A nanobody on a mixed-charge face of an archaeal DUF6884 protein

The target is a DUF6884 domain-containing protein from Archaea, and the binder is a nanobody. The site poses a mixed chemical problem. Basic side chains lie close to acidic ones, and between them sit an aromatic ring and several aliphatic side chains. A binder must therefore match charges of both signs while also covering greasy surface. Every structure and every outcome described here is computed: the effects come from the interface score of a structure prediction model, and no experiment has confirmed them.

Target sequence: MITIKVALVTACGAKKENTPQPAGKLYKSSRIRHLYRRSKELGLPFYILSAKYGLVNADTVIEPYDKVMTPERAAELLPQVREVIKNFDLIIFYKGGARKEYRELIEKACKETGTRLISFGYGNMGDIRNLDKILEGALYGI

Starting nanobody: QVQLVESGGGLVQVGGSLRLSCVVSGSISGIVSMGWYRQAPGKRREMVADIILGGLKDYAGSVKGRFTISRDNAKKTSYLQMNNVKPEDTGVYYCRLFNSQTYWGQGTQVTVSS

Folding the sequences together gives this model.
Amino acid sequence: MITIKVALVTACGAKKENTPQPAGKLYKSSRIRHLYRRSKELGLPFYILSAKYGLVNADTVIEPYDKVMTPERAAELLPQVREVIKNFDLIIFYKGGARKEYRELIEKACKETGTRLISFGYGNMGDIRNLDKILEGALYGI
Amino acid sequence: QVQLVESGGGLVQVGGSLRLSCVVSGSISGIVSMGWYRQAPGKRREMVADIILGGLKDYAGSVKGRFTISRDNAKKTSYLQMNNVKPEDTGVYYCRLFNSQTYWGQGTQVTVSS
Repeated sequence: MITIKVALVTACGAKKENTPQPAGKLYKSSRIRHLYRRSKELGLPFYILSAKYGLVNADTVIEPYDKVMTPERAAELLPQVREVIKNFDLIIFYKGGARKEYRELIEKACKETGTRLISFGYGNMGDIRNLDKILEGALYGI
Repeated sequence: QVQLVESGGGLVQVGGSLRLSCVVSGSISGIVSMGWYRQAPGKRREMVADIILGGLKDYAGSVKGRFTISRDNAKKTSYLQMNNVKPEDTGVYYCRLFNSQTYWGQGTQVTVSS
């Protein structure tokens, strides 16, 4: 049986807790916190695309930071992002709340590694609640 | 017991070069970042250069292009190569490591003379 390796990804948020937290809890973002909870319920690896840390596992304790995702920074991060996503067959990207630099970075990395990318979410919580259906639909179309 | 020991500080002329070393002793896992901070008189401690998960590097804007951070995993050593130094680079340089806890070295003085 061939197992399809899938990861959930979303962009970081601007507002952060003042102390080190797991990346999934560092950002004062209901989007990110809800995705983190859903990922654990589904056993789905979850990564946050961070302007400082690149593609970081949501469980990793990281420090708050102020770095901004610029085109220059996105270029600096690209090799690390490719190294993480090449371990997966499918990236499911929640794009709600993501500025274009984040979307373009993950799109470019997936294109360069040949990893399939499916984007969803337009900033409402309904898509997050239905993540299991989105995952099923994505896997069914493979 | 984790300890960080810096070396290589001293007096350097403007435009010159200096290499700082930081040796990690003890057993440590789960390193998220390891790098260098500095503190000039009357200023707060600031990040200079950092090596982050996956080998990513982050530099303060004031040193980008002039300083290079590197690591030798076999020697458990981090290096800060300081090139084309300027008077504003004067300060105490601290090695720092983060793995959910923060570890600091005791610092090494760098003084840039004109």

Numbering runs sequentially along each chain and does not follow an antibody scheme. In the starting model, the binder's CDR2 supplies D50 and D58, which form salt bridges with the target's K52, D58 also reaching K67. I52 and L56 pack on Y53, and L56 extends to L77 and Q80. The backbone of K57 hydrogen-bonds to R73, and framework K64 pairs with E72 and E76. From CDR1, V32 also packs on Y53. In CDR3, R96 pairs with E63, while F98 lies against P20, V61 and E63.

Mutant 1. The first mutation is D to S at position 58, in CDR2. D58 forms salt bridges with the target's K52 and K67 and packs along K67. The mutant is predicted to destabilize the complex severely, so the starting design remains the best design so far. The model finds no placement of S58 that it trusts, so no new contacts can be read. The likely reason is charge: serine is neutral and cannot replace the aspartate's pairing with two lysines.

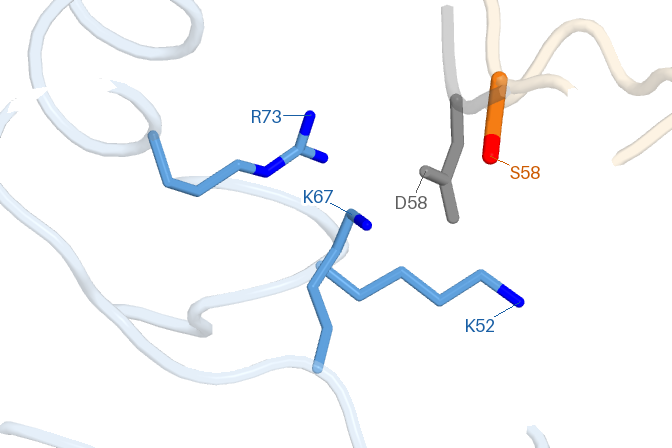
Close-up of D58S, with the old side chain in gray, the new one in orange and the target's K52, K67 and R73 in blue. Each close-up shows one of several predicted models, with close polar atoms joined by dashes; only those that persist from model to model count as bonds in the text.

Mutant 2. Two mutations are made together: V to F at position 32 in CDR1, and L to Y at position 56 in CDR2. V32 packs on the target's Y53, and L56 covers Y53, L77 and Q80. The pair ranks far worse and is dropped. Neither new side chain has a reliable modelled position. Both mutations add bulk, which may be hard to fit around Y53, but the double mutant cannot show which one does the damage.

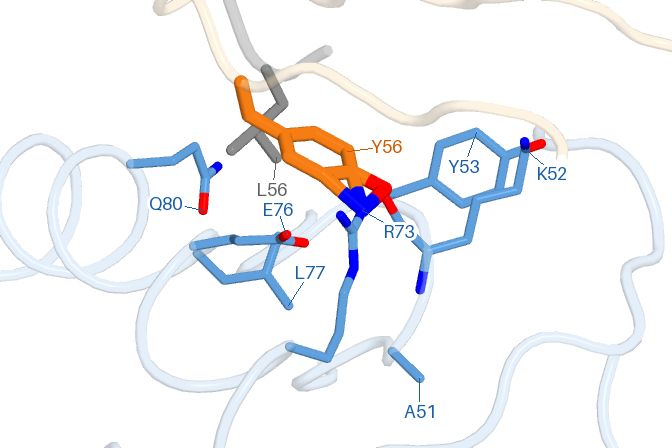
Close-up of L56Y beside the target residues A51, K52, Y53, R73, E76, L77 and Q80.

Mutant 3. Here S becomes L at position 33 in CDR1, and S becomes G at position 100 in CDR3. Both serines sit at the edge of the interface, S33 grazing the target's E63 and S100 grazing V61. The double mutant is a better predicted binder and becomes the best design so far, carrying both mutations forward. L33 now makes light contact with K52 and Y53 as well as E63, while G100 still only brushes V61. The extra nonpolar surface of L33 may help beside Y53, though the two contributions are not separated.

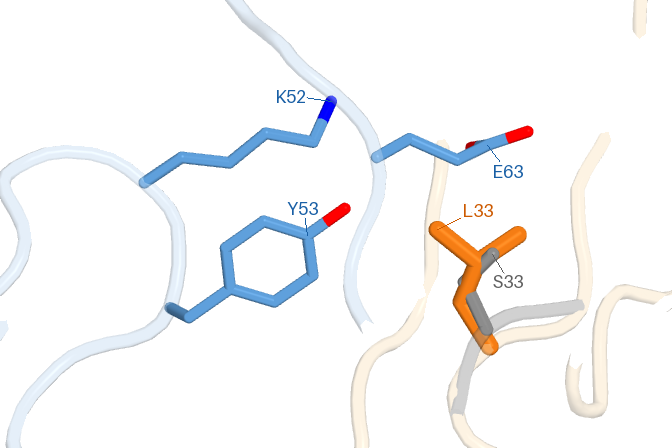
Close-up of S33L, with the target's K52, Y53 and E63.

Mutant 4. Position 32 is changed again, this time from V to A. In the best design so far, V32 packs on the target's Y53. This mutant ranks worse, and valine is kept. A32 makes no steady contact with the target. Elsewhere, I52 no longer packs on K52, nor L56 on Q80, although T102 gains a hydrogen bond to E63. The probable cause is size, since alanine is too small to maintain the nonpolar contact with Y53.

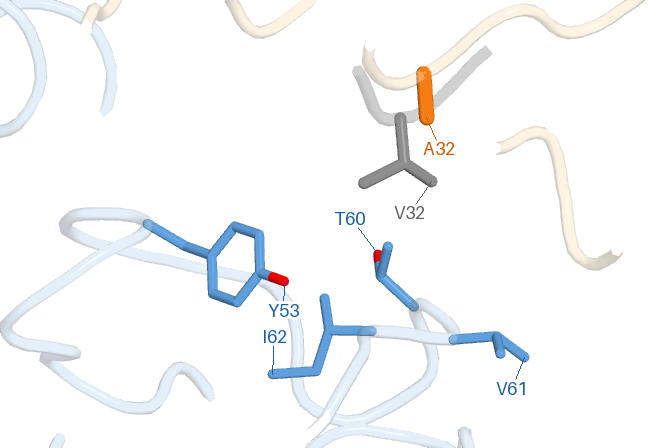
Close-up of V32A near the target residues Y53, T60, V61 and I62.

Mutant 5. At position 56 in CDR2, L is replaced by I. The leucine packs on the target's Y53, L77 and Q80. The exchange brings a predicted gain, and I56 enters the best design so far. It packs on the same three residues as before, so the contacts do not explain the improvement. They show only that the nonpolar character of this position is preserved.

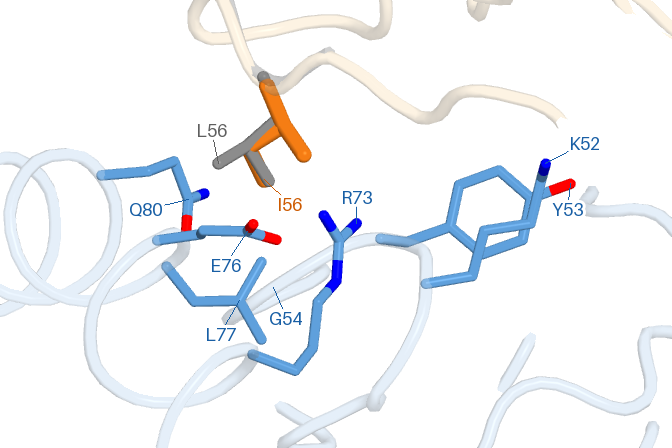
Close-up of L56I, with the target's K52, Y53, G54, R73, E76, L77 and Q80.

Mutant 6. The mutation F to R at position 98 falls in CDR3. In the best design so far, F98 packs on the target's P20, V61, I62 and E63. A large predicted loss follows, and the phenylalanine stays. R98 has no dependable modelled position. Although E63 is acidic, the rest of this surface is largely nonpolar, and a charged side chain is probably a poor substitute for an aromatic one there.

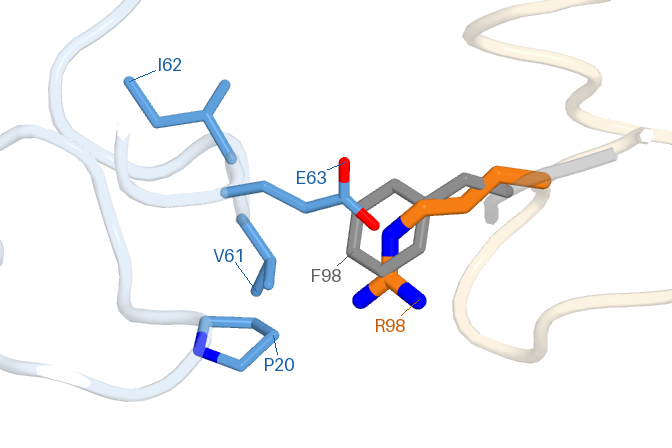
Close-up of F98R, with the target's P20, V61, I62 and E63.

Mutant 7. Both CDR2 aspartates change at once, D to Q at position 50 and D to E at position 58. D50 forms a salt bridge with the target's K52, and D58 bridges K52 and K67 while packing on K67. Together the mutations are expected to hurt badly, and neither is retained. Q50 only grazes K52, and E58 pairs with R73 instead of the two lysines. I56 also loses its packing on Y53, K57 its backbone hydrogen bond to R73, and K64 its salt bridge with E72. Weaker charge pairing with the lysines is a plausible cause, but the blame cannot be divided between the two mutations.

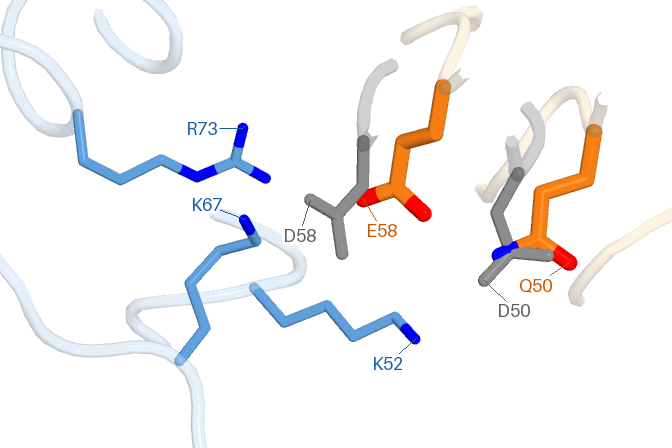
Close-up of D50Q and D58E, with the target's K52, K67 and R73.

Mutant 8. Position 98 is tested once more, now with F to L. The phenylalanine still packs on the target's P20, V61, I62 and E63. The leucine mutant is a much poorer predicted binder, and F98 is kept. L98 is not placed with any confidence. Because leucine is itself nonpolar, greasiness alone does not seem to be enough here; the aromatic ring's broader, flat surface probably matters.

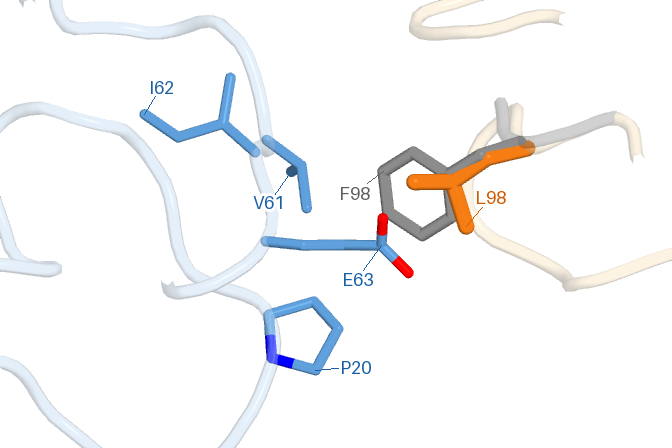
F98L laid onto the earlier design's pose, with the target's P20, V61, I62 and E63.

Mutant 9. This mutant combines I to E at position 56 with F to K at position 98. I56 packs on the target's Y53, L77 and Q80, while F98 packs on P20, V61, I62 and E63. The combination ranks far worse, leaving the best design so far unchanged. Neither E56 nor K98 has a trustworthy position. Two charged side chains replace two nonpolar ones over largely nonpolar contacts, which likely costs packing, though their separate shares remain unknown.

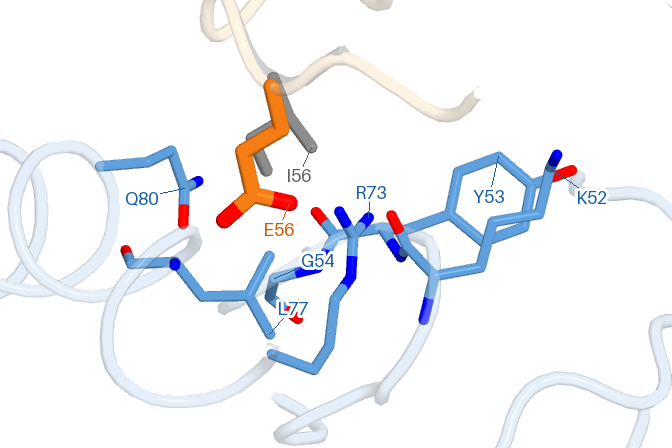
I56E laid onto the earlier design's pose, with the target's K52, Y53, G54, R73, L77 and Q80.

Mutant 10. K is mutated to L at position 57 in CDR2. The residue's recorded contact is a hydrogen bond from its backbone to the target's R73. The mutant is predicted to stabilize the complex, and L57 joins the best design so far. The backbone hydrogen bond survives, as it does not depend on the side chain. Removing a positive charge from the neighborhood of basic R73 may help, but the contacts do not establish this.

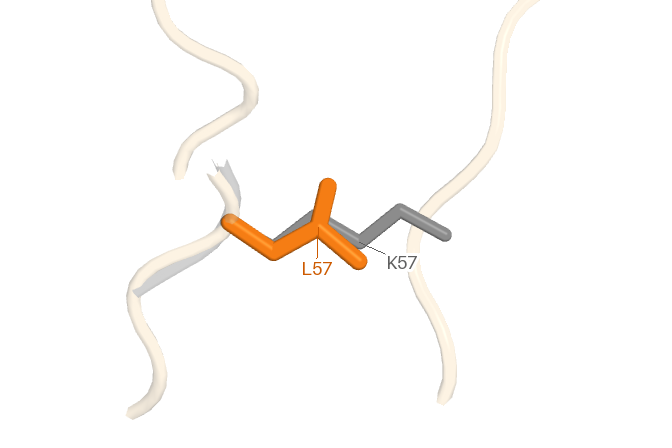
Close-up of K57L, where no target residue is close enough to be drawn.

Mutant 11. In CDR3, Q becomes R at position 101. Q101 has no steady contact with the target. The predicted effect is negligible, and glutamine is kept. R101 makes no steady contact either, which fits a position that lies outside the working interface.

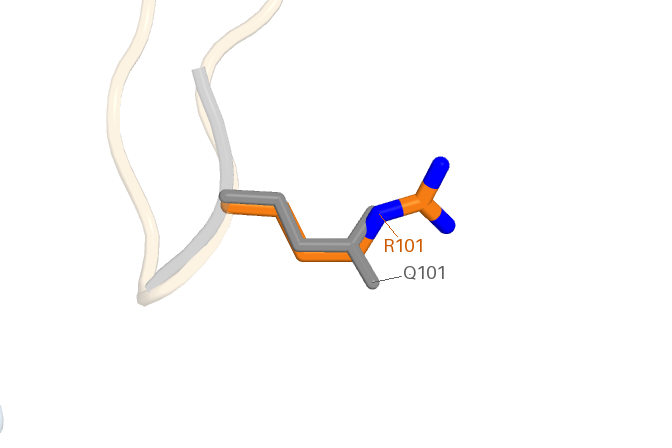
Close-up of Q101R, where no target residue is close enough to be drawn.

Mutant 12. V to L at position 32 is paired with R to K at position 96. V32 packs on the target's Y53, and R96 forms a salt bridge with E63. The double mutant ranks about level with the best design so far, which is not replaced. L32 packs on Y53 and also on I62, while K96 keeps the salt bridge. Similar chemistry at both positions may explain the near-equal result, although small opposing effects could be hidden in the pair.

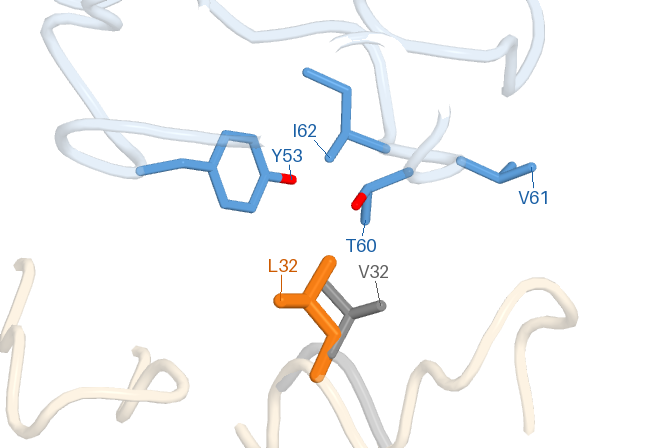
Close-up of V32L, with the target's Y53, T60, V61 and I62.

Mutant 13. The leucine at position 33 is changed to I. L33 lightly touches the target's K52, Y53 and E63. Essentially no change is predicted, so L33 remains. I33 packs on Y53 instead of making the three lighter contacts. Either nonpolar side chain appears to serve here.

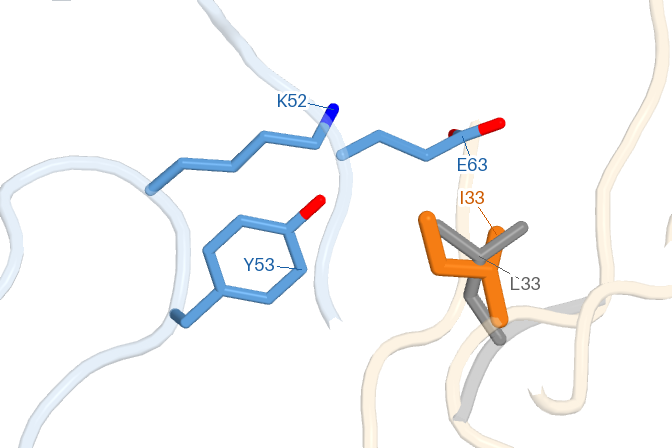
Close-up of L33I, with the target's K52, Y53 and E63.

Mutant 14. D is mutated to E at position 50, where the aspartate forms a salt bridge with the target's K52. The two versions are predicted to bind about equally well, and D50 is kept. E50 retains the salt bridge, consistent with the negative charge being the important feature.

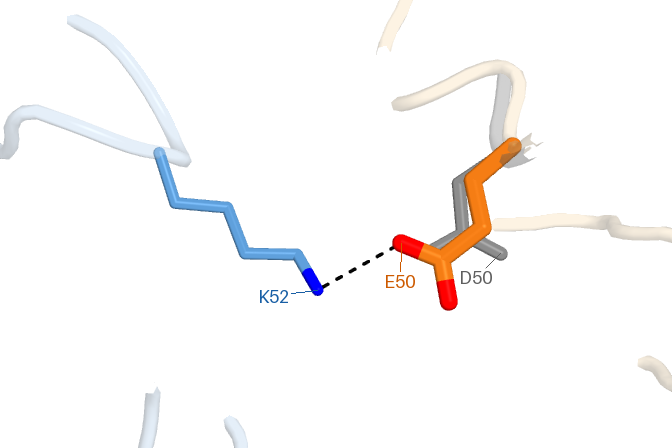
Close-up of D50E, with the target's K52.

Mutant 15. F98 is exchanged for I. The phenylalanine packs on the target's P20, V61, I62 and E63. The mutation is predicted to destabilize the complex strongly, and it is rejected. I98 packs only on E63. V32 gains packing on T60 and L33 on Y53, but R96 now lies near K52, a residue of like charge. The smaller, nonaromatic side chain probably cannot cover the surface that the phenylalanine covers.

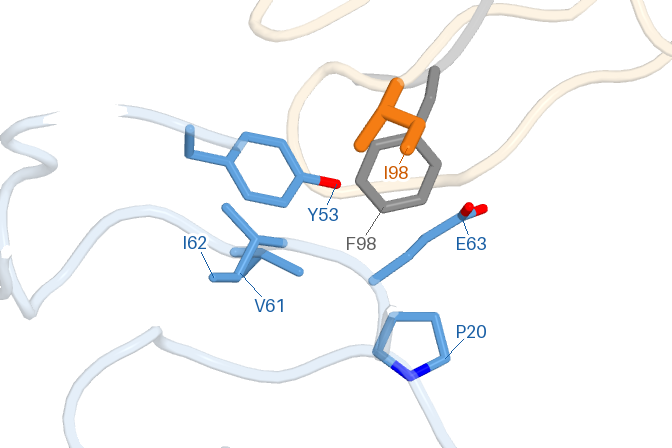
Close-up of F98I, with the target's P20, Y53, V61, I62 and E63.

The overall best is therefore the design from mutant 10, which carries S33L, S100G, L56I and K57L. It ranks far better than the starting nanobody, and its interface is modelled with confidence.

Final nanobody: QVQLVESGGGLVQVGGSLRLSCVVSGSISGIVLMGWYRQAPGKRREMVADIILGGILDYAGSVKGRFTISRDNAKKTSYLQMNNVKPEDTGVYYCRLFNGQTYWGQGTQVTVSS

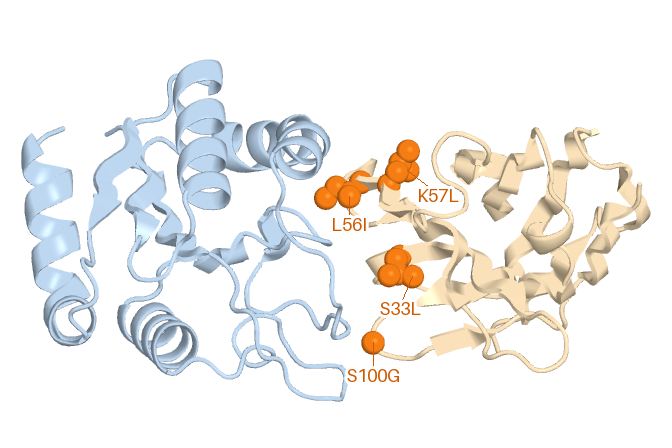
The whole final complex, with the target in pale blue, the binder in pale orange and the side chains that differ from the start shown as orange spheres.

What this target wants from a binder, according to the predictions, is charge and nonpolar surface, each in its proper place. Position 98 is the clearest case: they favor phenylalanine against P20, V61 and I62, and leucine, isoleucine and arginine each fail there alone. Opposite K52 and K67, they favor acids. Aspartate at 58 should not give way to serine, and glutamate there looks doubtful, having been tried only alongside D50Q. At 50, either acid serves.

Around Y53, the predictions favor a mid-sized nonpolar side chain at 32. Alanine is too small, leucine appears tolerable, and phenylalanine remains uncertain because it was tested only in a pair. Position 56 suits isoleucine, somewhat better than leucine; tyrosine and glutamate failed there only in company. Leucine or isoleucine suits 33, though the gain on leaving serine was shared with S100G. At 57, leucine is favored over lysine. A basic residue at 96 answers E63, with lysine seeming an acceptable alternative to arginine. I52 and K64 also make contacts, but they were never varied, so their importance is untested. Above all, the predictions advise against putting charge on the nonpolar patch or removing it opposite the lysines.